Researcher: The target is a DUF4277 domain-containing protein from Geobacillus.

Target sequence: MNVQVKKVYRNDYLNIISALFKKLGLPQLIDHLVPVDPQCQTRVSDAVQAIIYNLFDGRQALVHVERWAQEIDLEKLVRPGLHPSWLNDDALARHLDRLYGADIHKVISTCLIHIYRKEGLS

Starting nanobody, numbered sequentially along the chain: QVQLVETGGGLVQPGGSLKLSCAASGSIASINLVGWYRQAPGKQRELVATMNIVGIIISEDSVKGRFTISRDNAKNTVYLQMNSLKPEDTAVYYCNALDLGDDDYDYWGQGTQVTVSS

This is the structural model for those sequences.
Amino acid sequence: MNVQVKKVYRNDYLNIISALFKKLGLPQLIDHLVPVDPQCQTRVSDAVQAIIYNLFDGRQALVHVERWAQEIDLEKLVRPGLHPSWLNDDALARHLDRLYGADIHKVISTCLIHIYRKEGLS
Amino acid sequence: QVQLVETGGGLVQPGGSLKLSCAASGSIASINLVGWYRQAPGKQRELVATMNIVGIIISEDSVKGRFTISRDNAKNTVYLQMNSLKPEDTAVYYCNALDLGDDDYDYWGQGTQVTVSS
């Protein structure tokens, strides 16, 4: 049994951010607004989550996203079955292009309105 | 549980109009995102138009100015007004309601066929 206490504790606040992102339903919302081919190994929400969690993992601010993803529990933070090698620069660039091409201001506004209303309903 | 039933599909000539209706079995007033998607034979399902809870609409470029999504919360119905129809609009049209609550629910209808041909 290999207990890697250092890795587990390093990801604690990312686990909270990930849990909130998922509890708010943001991956589903993003992927409905910016759908991709079902044959793609990744979705736009995968790229968005990886970028956000990388930014919040401040000790590695300049880390290439794919390399960073090799060092964290990607399947727990984003989704089961997601491999770090799928978050290469080309894949991230393509998803960001899709996001910007989909009227990014309306996508962001829709996410923010949803977050605001969910907090106000509780 | 919300069930969605699409109606209003059919055969129409190019340049014609159709109005699709999506009747929901329950309230849609709190539904975060309602939308219409379509799937032509041999193609992936694609977004046509969505409307969020405050009425912000995102539409696919090829339908802008021709298709209008709307909803009537009192009747629990979502609509898609399709004008200036083209053969390229031929597809099965699906209604979607995304309820982002504590138990996220993603509701899809069974679809209605729209065929645009001479």
């Amino acid at each position: 049994m290999n207990v890697q206490v250092k890795k587990v504790y390093r990801n604690d606040y990312l686990n909270i951010i990930s849990a909130l992102f998922k509890k708010l339903g943001l991956p589903q919302l993003i992927d409905h607004l910016v759908p991709v081919d079902p044959q793609c190994q990744t979705r736009v929400s995968d790229a968005v989550q990886a970028i956000i969690y990388n930014l919040f993992d401040g000790r590695q601010a300049l880390v290439h996203v794919e390399r960073w993803a090799q060092e964290i529990d990607l399947e727990k933070l984003v989704r089961p079955g997601l491999h770090p090698s799928w978050l290469n620069d080309d894949a991230l660039a393509r998803h960001l292009d899709r996001l910007y091409g989909a009227d990014i201001h309306k996508v962001i506004s829709t996410c923010l309105i949803h977050i605001y209303r969910k907090e106000g309903l509780s | 549980q919300v069930q969605l039933v699409e109606t209003g599909g059919g055969l129409v000539q190019p340049g014609g109009s159709l109005k699709l209706s999506c009747a929901a079995s329950g309230s849609i007033a709190s539904i975060n995102l309602v939308g219409w998607y379509r799937q032509a034979p041999g193609k992936q399902r694609e977004l046509v138009a969505t409307m969020n809870i405050v009425g912000i609409i995102i539409s696919e470029d090829s339908v802008k100015g021709r298709f209008t999504i709307s909803r009537d919360n009192a009747k629990n119905t979502v609509y898609l007004q399709m004008n200036s129809l083209k053969p390229e609009d031929t597809a099965v049209y699906y209604c979607n309601a995304l309820d982002l609550g504590d138990d996220d629910y993603d509701y899809w209808g069974q679809g209605t066929q729209v065929t645009v041909s001479s």

Modeller: All structures and outcomes here are computed predictions, not measurements.

Researcher: The first variant swaps I56G and Y105P in the nanobody. Ile56, in CDR2, rests against target Lys106, while Tyr105, in CDR3, has no lasting contact. What happens?

Modeller: Predicted binding is about the same, so the starting design remains the incumbent. Gly56 loses the contact, Pro105 grazes target Gln28, and framework Leu47 picks up target Leu33. Either the Ile56 contact matters little or the changes offset each other.

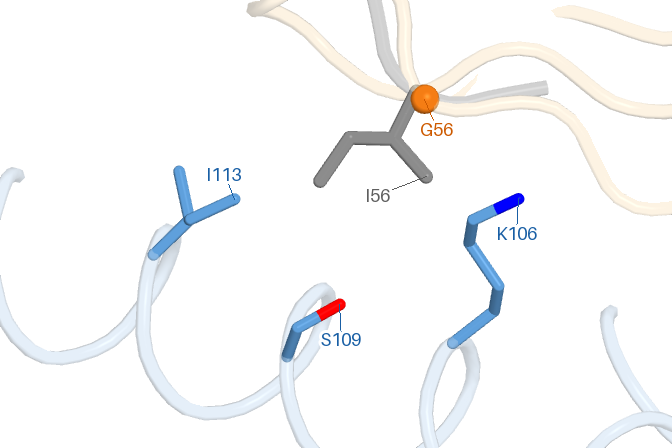
I56G near target Lys106, Ser109 and Ile113, with the old side chain gray, the new one orange and target residues blue. These views use one predicted model apiece and draw its polar contacts as dashes; only those that persist from model to model count as bonds in the text.

Researcher: What about N52T with I58R, both in CDR2? Asn52 packs against and hydrogen-bonds to target Thr110, and Ile58 lies against target Lys106 and Val107.

Modeller: This is expected to be a much weaker binder, and it has no reliable pose. Arginine brings positive charge beside a lysine where a hydrophobic side chain sat, which may be unfavorable, though Thr52 could also contribute.

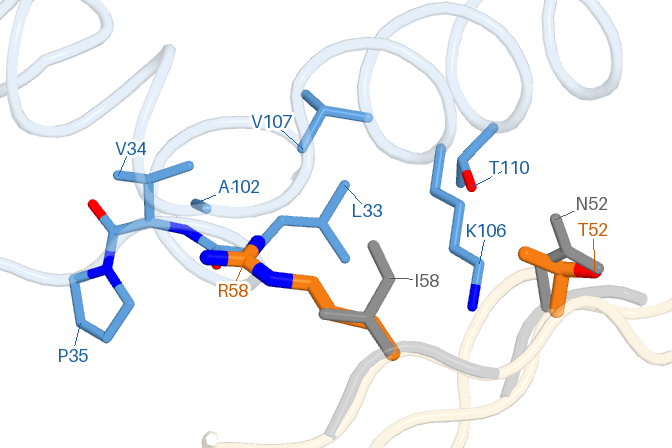
N52T and I58R overlaid on the earlier pose, near target Lys106, Val107 and Thr110.

Researcher: And L33K with N52Y? The nanobody's Leu33, in CDR1, nestles against the target's Leu29 and Leu33, and Asn52 bonds to target Thr110.

Modeller: Expect a far weaker binder. The model cannot place it convincingly. Lysine would put a charge against a hydrophobic patch, and tyrosine may be too large beside Thr110.

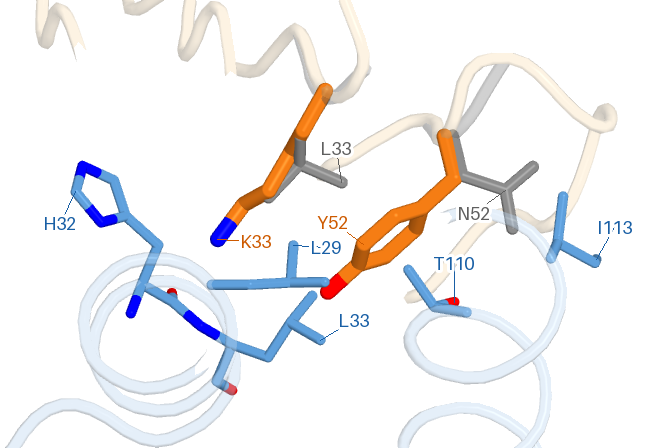
L33K and N52Y overlaid on the earlier pose, near target Leu29, Leu33 and Thr110.

Researcher: Suppose that same leucine changes through L33Y, along with D104S in CDR3. Asp104 only brushes target Lys22, Gly25, Gln28 and Lys118.

Modeller: Predicted binding falls sharply, with no dependable pose. The target's leucine pair may suit an aliphatic partner better than a bulky polar ring, although removing an acid near two lysines could hurt too.

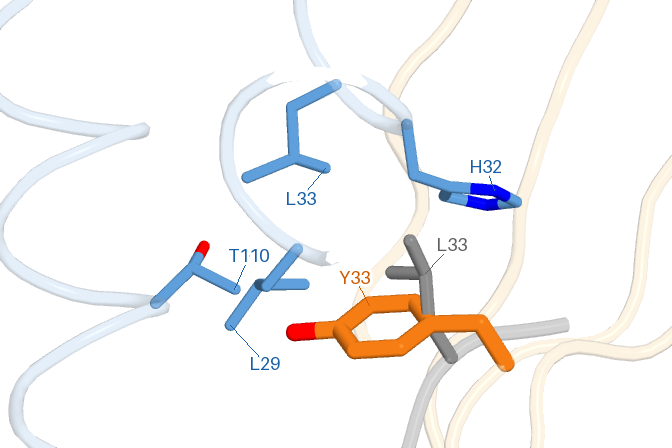
L33Y near target Leu29, His32, Leu33 and Thr110.

Researcher: How do N52R and L100F fare? Asn52 meets target Thr110, and Leu100, in CDR3, covers target Gly25, Leu29 and His114.

Modeller: They give what is expected to be a much weaker binder, whose placement is uncertain. Both side chains grow, so crowding is plausible, but I cannot say at which site.

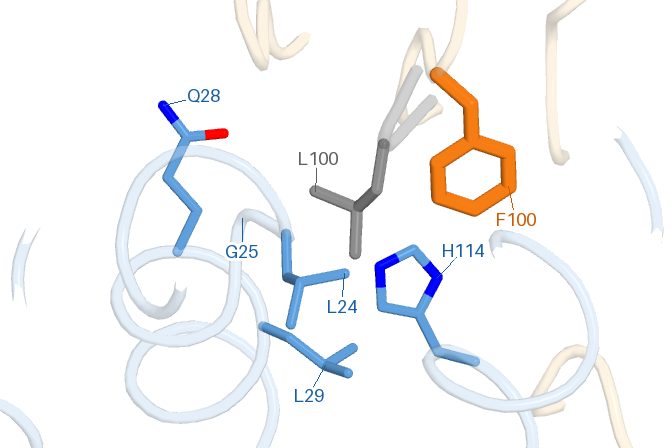
L100F overlaid on the earlier pose, near target Gly25, Leu29 and His114.

Researcher: Next is I53Y with L100G. Ile53, in CDR2, leans on target Arg117, and Leu100 has the contacts just described.

Modeller: A far weaker binder is predicted, and no clear pose emerges. Glycine removes the side-chain packing and may loosen CDR3, while tyrosine may fit poorly beside Arg117. Their effects cannot be separated.

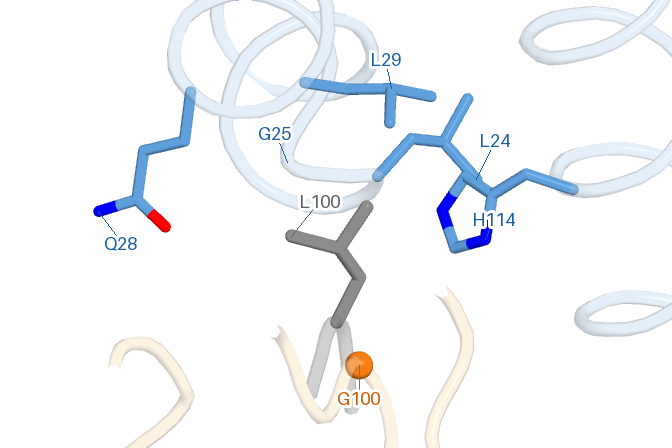
L100G overlaid on the earlier pose, near target Gly25, Leu29 and His114.

Researcher: What about N32T with L100S? Asn32, in CDR1, hydrogen-bonds to target His114, which Leu100 also touches.

Modeller: This variant is expected to be a stronger binder and becomes the incumbent, carrying both swaps forward. Thr32 packs against target Leu29 and His114. Ser100 still touches target Gly25 and His114, hydrogen-bonds to the Gly25 backbone, and uses its own backbone to bond to target Lys118. Nearby, nanobody Asp102 settles against target Lys23 with a backbone-to-backbone hydrogen bond, and nanobody Leu47 gains target Leu33.

The swaps may cooperate: threonine takes over the Leu29 contact, while the small polar serine lets CDR3 lie along the target's backbone.

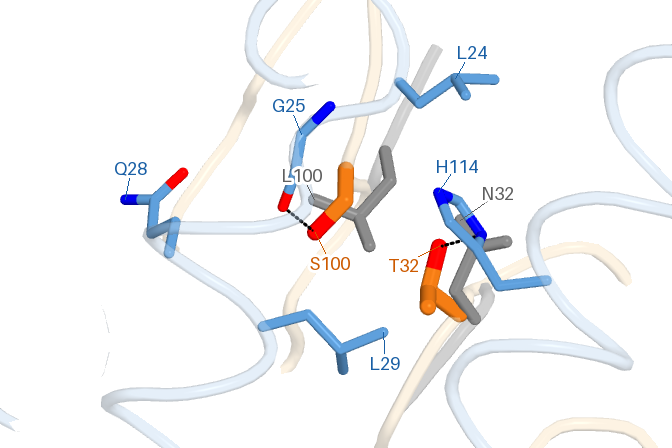
N32T and L100S near target Gly25, Leu29 and His114.

Researcher: On that incumbent, what do L98I and G101Y do in CDR3? Leu98 sits against target Gln28, Leu29 and His32. Gly101 skims target Lys23, Leu24, Gly25 and Lys118.

Modeller: Binding is predicted to be much weaker, with no trustworthy pose. Isoleucine branches closer to the backbone than leucine and may fit differently, while tyrosine adds bulk where the loop runs close to the target.

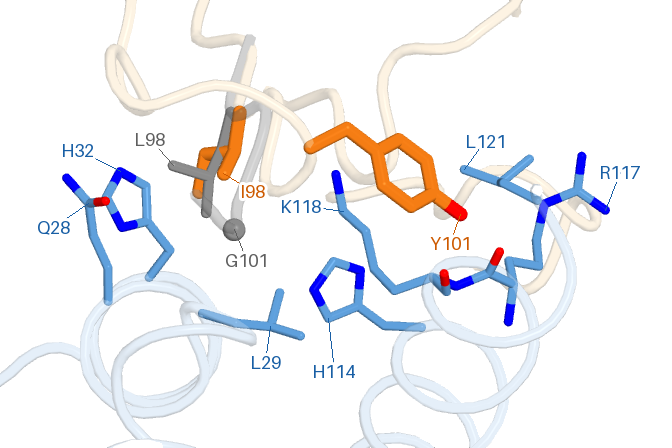
L98I and G101Y overlaid on the earlier pose, near target Leu29, His32 and Lys118.

Researcher: And I31F with I53E? Ile31, in CDR1, makes no steady contact, and Ile53 rests on target Arg117.

Modeller: The pair is expected to make a stronger binder, so both swaps enter the new incumbent. Glu53 keeps the packing and adds a salt bridge to Arg117, although nanobody Asn52 loses its hydrogen bond to target Thr110. Phe31 has no steady contact either. Charge pairing is the likeliest explanation, but an indirect contribution from Phe31 remains possible.

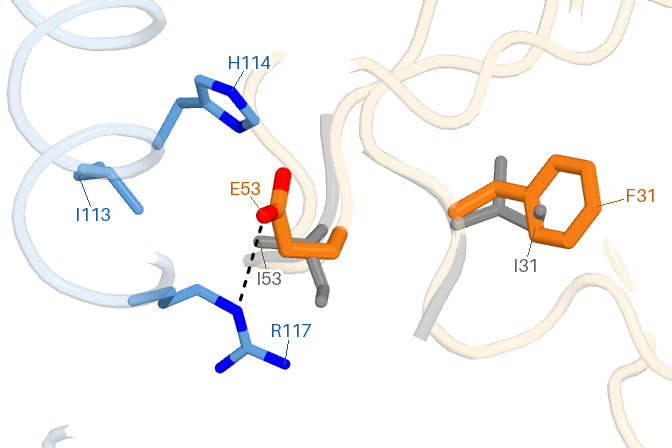
I31F and I53E near target Ile113, His114 and Arg117.

Researcher: Now consider T32A with G101H. Thr32 touches target Leu29 and His114, while Gly101 grazes the target's Lys22 to Gly25 stretch and Lys118.

Modeller: That is expected to be a weaker binder. Ala32 keeps only His114, and His101 just brushes target His114 and Lys118. The nanobody regains the Asn52 bond but loses the Ser100 bond to Gly25 and the Asp102 contacts with Lys23. Reduced packing and a shifted CDR3 could both contribute.

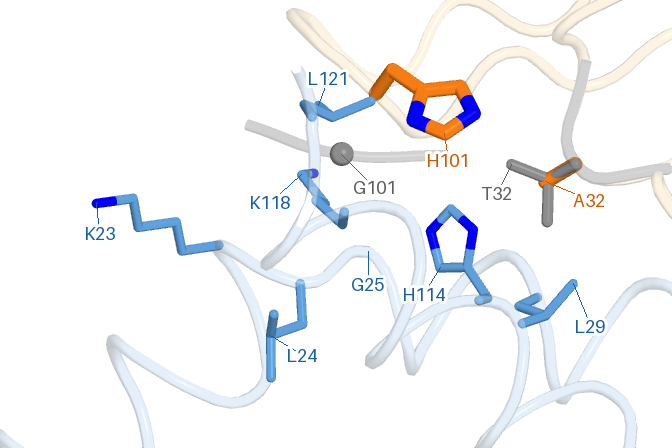
T32A and G101H near target Lys23, Gly25, Leu29 and His114.

Researcher: What of I58E with G101K? Ile58 packs against target Lys106 and Val107, and Gly101 passes lightly over the target's lysines.

Modeller: The prediction is a far weaker binder with no settled pose. Glutamate might pair with Lys106, but it would be a poor partner for Val107. Lys101 also brings bulk and positive charge into an already positive region.

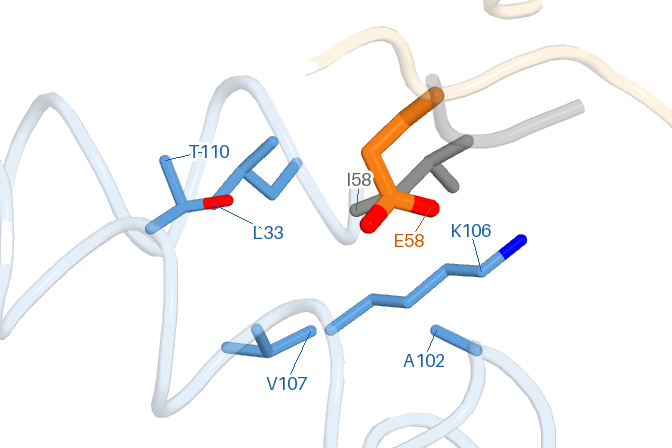
I58E near target Leu33, Lys106, Val107 and Thr110.

Researcher: How about T32I with L98F? Thr32 contacts target Leu29 and His114, and Leu98 contacts target Leu29 and His32.

Modeller: A much weaker binder is expected. Ile32 touches only His114, while Phe98 keeps leucine's partners and adds target Gln28. Elsewhere, nanobody Leu47 loses target Leu33 and Pro35, and Asp102 no longer packs against target Lys23. The larger side chains may prop the surfaces apart.

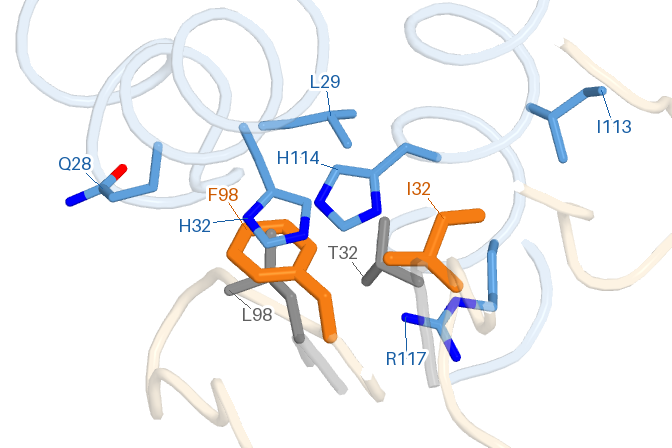
T32I and L98F near target Gln28, Leu29, His32 and His114.

Researcher: Take I57E and I58W in CDR2. The Ile57 backbone hydrogen-bonds to target Lys106, and Ile58 lies on that lysine and target Val107.

Modeller: Predicted binding drops steeply, and the pose is unresolved. Glutamate could in principle keep a backbone bond, so I suspect tryptophan's size, though neither swap appears alone.

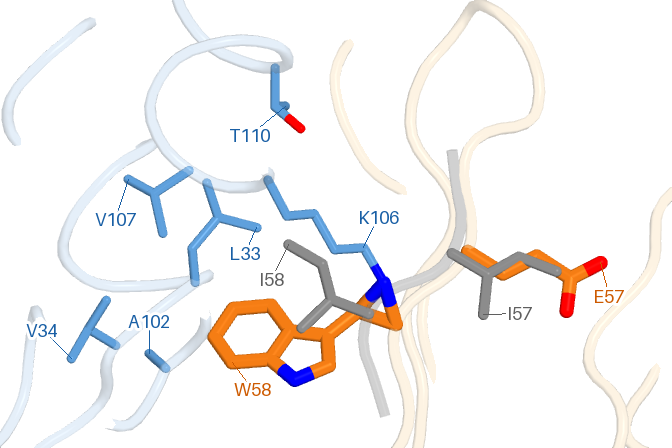
I57E and I58W near target Lys106, Val107 and Thr110.

Researcher: What if G101H is paired with D106S? Gly101 barely meets the target, and Asp106, in CDR3, hydrogen-bonds to target His32.

Modeller: This is expected to be a far weaker binder. Ser106 still bonds to His32, and His101 packs against target Lys118. However, the bonds from nanobody Ser100 to Gly25 and from Asp102 to Lys23 disappear. They vanish in the earlier His101 variant too, suggesting that histidine disturbs the loop. The contacts do not explain why this drop is larger.

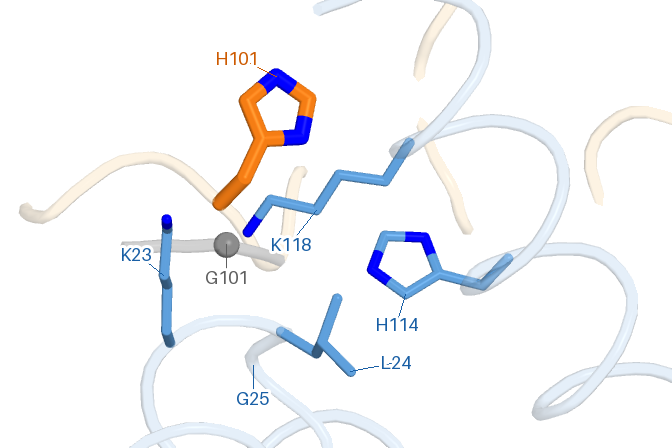
G101H near target Lys23, Gly25, His114 and Lys118.

Researcher: And I57P with S100Q? Ile57 bonds through its backbone to target Lys106. Ser100 touches and bonds to target Gly25, and its backbone bonds to target Lys118.

Modeller: Together they are expected to give a weaker binder. Pro57 preserves the backbone bond. Gln100 keeps the Gly25 bond, adds one to target Gln28 and packs against target Leu29 and His114, but lacks the Lys118 bond.

In the nanobody, Gln44 gains target Pro38 and Asn52 bonds to Thr110 again, while Leu98 loses Leu29 and Asp102 loses Lys23. The longer glutamine may make its contacts at its neighbors' expense.

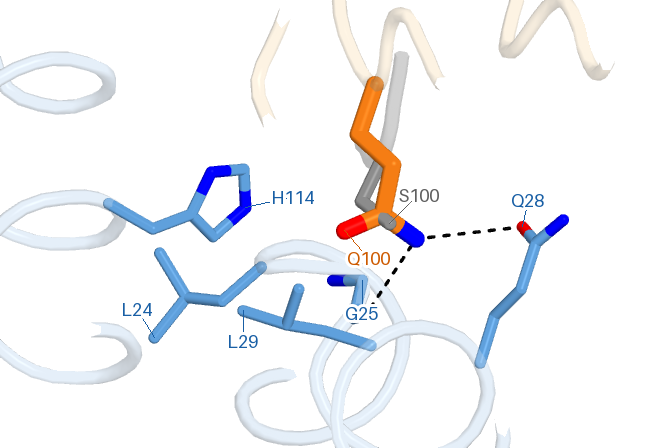
S100Q near target Gly25, Gln28, Leu29 and His114.

Researcher: What about T32G with S100L? Thr32 rests against target Leu29 and His114, and Ser100 bonds to target Gly25 and Lys118.

Modeller: Expect a weaker binder than the incumbent. Gly32 has no steady contact. Leu100 covers target Gly25, Leu29 and His114 and keeps the Lys118 bond, but not the Gly25 bond. Nanobody Gly101 also bonds to Lys118 and the Asn52 bond returns, yet Asp102 leaves target Lys23 and Asp104 leaves target Gln28. Leucine's packing apparently does not make up for these losses.

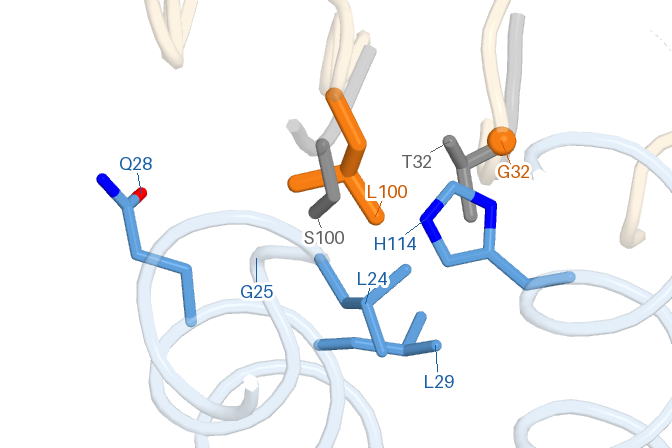
T32G and S100L near target Gly25, Gln28, Leu29 and His114.

Researcher: How do L33F and N96S fare? Nanobody Leu33 meets the target's Leu29 and Leu33, while Asn96, in CDR3, only grazes target His32.

Modeller: They are predicted to weaken binding greatly, leaving no credible pose. Phenylalanine is hydrophobic, so alongside the lysine and tyrosine variants, this suggests that shape matters at position 33 as well as polarity. Ser96 could share the responsibility.

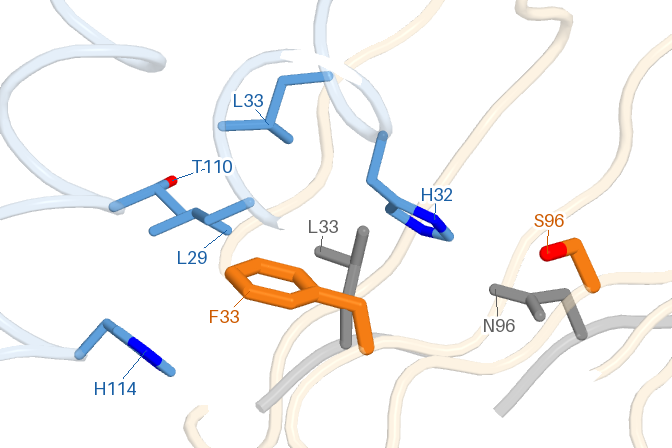
L33F and N96S near target Leu29, His32 and Leu33.

Researcher: And S100T with G101E? Ser100 bonds to target Gly25 and Lys118, and Gly101 skims the same region.

Modeller: A weaker binder is expected. Thr100 retains the Gly25 packing and Lys118 bond, but hydrogen-bonds to target His114 instead of Gly25. Glu101 only brushes Lys118, forming no salt bridge, and nanobody Asp102 loses target Lys23. Even modest extra bulk may shift this part of the loop.

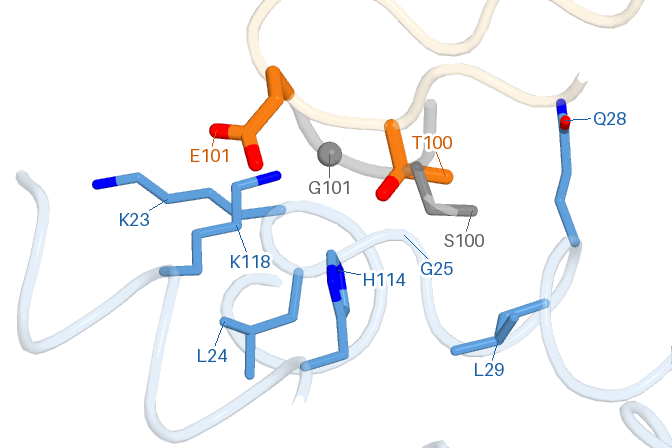
S100T and G101E near target Lys23, Gly25, His114 and Lys118.

Researcher: Which design comes out best overall?

Modeller: The incumbent carrying I31F, N32T, I53E and L100S. It is expected to be a much stronger binder than the starting design, with moderate confidence in its predicted interface.

Its sequence: QVQLVETGGGLVQPGGSLKLSCAASGSIASFTLVGWYRQAPGKQRELVATMNEVGIIISEDSVKGRFTISRDNAKNTVYLQMNSLKPEDTAVYYCNALDSGDDDYDYWGQGTQVTVSS

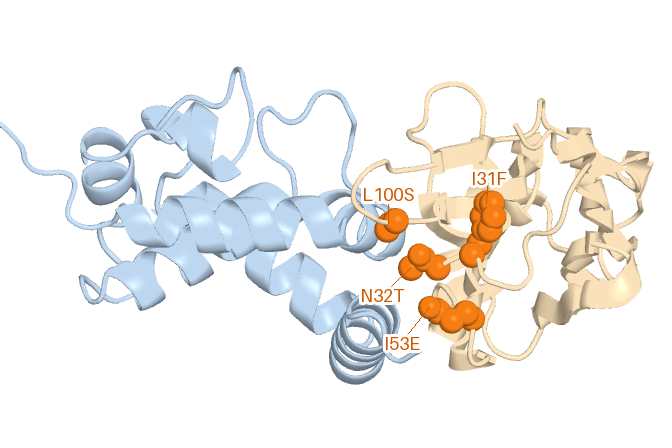
The final complex, with the target pale blue, the nanobody pale orange and side chains that differ from the start as orange spheres.

Researcher: What does this target want from a binder?

Modeller: Since the swaps come in pairs, each position's preference is an inference. The predictions favor closely fitting aliphatic side chains on the target's helices: nanobody Leu33 and Leu98 around target Leu29, and Ile58 against target Lys106 and Val107. Thr32 appears to be a suitable size to span target Leu29 and His114, and an acid at position 53 complements target Arg117.

In CDR3, they favor a small polar Ser100 followed by Gly101, which seems to allow hydrogen bonds to target Gly25, Lys118 and, through Asp102, Lys23. Nanobody Asp106 bonds to target His32, and framework Tyr37, Gln44 and Leu47 hold the target's His32 to Asp37 stretch. Nanobody Asn52 is worth keeping against target Thr110, though its hydrogen bond seems dispensable.

The predictions discourage aromatic rings or charges at positions 33 and 58, extra bulk at 52, 98 and 100, and replacing Gly101. They also weigh against gaining a local contact at the cost of the backbone bonds that seat CDR3.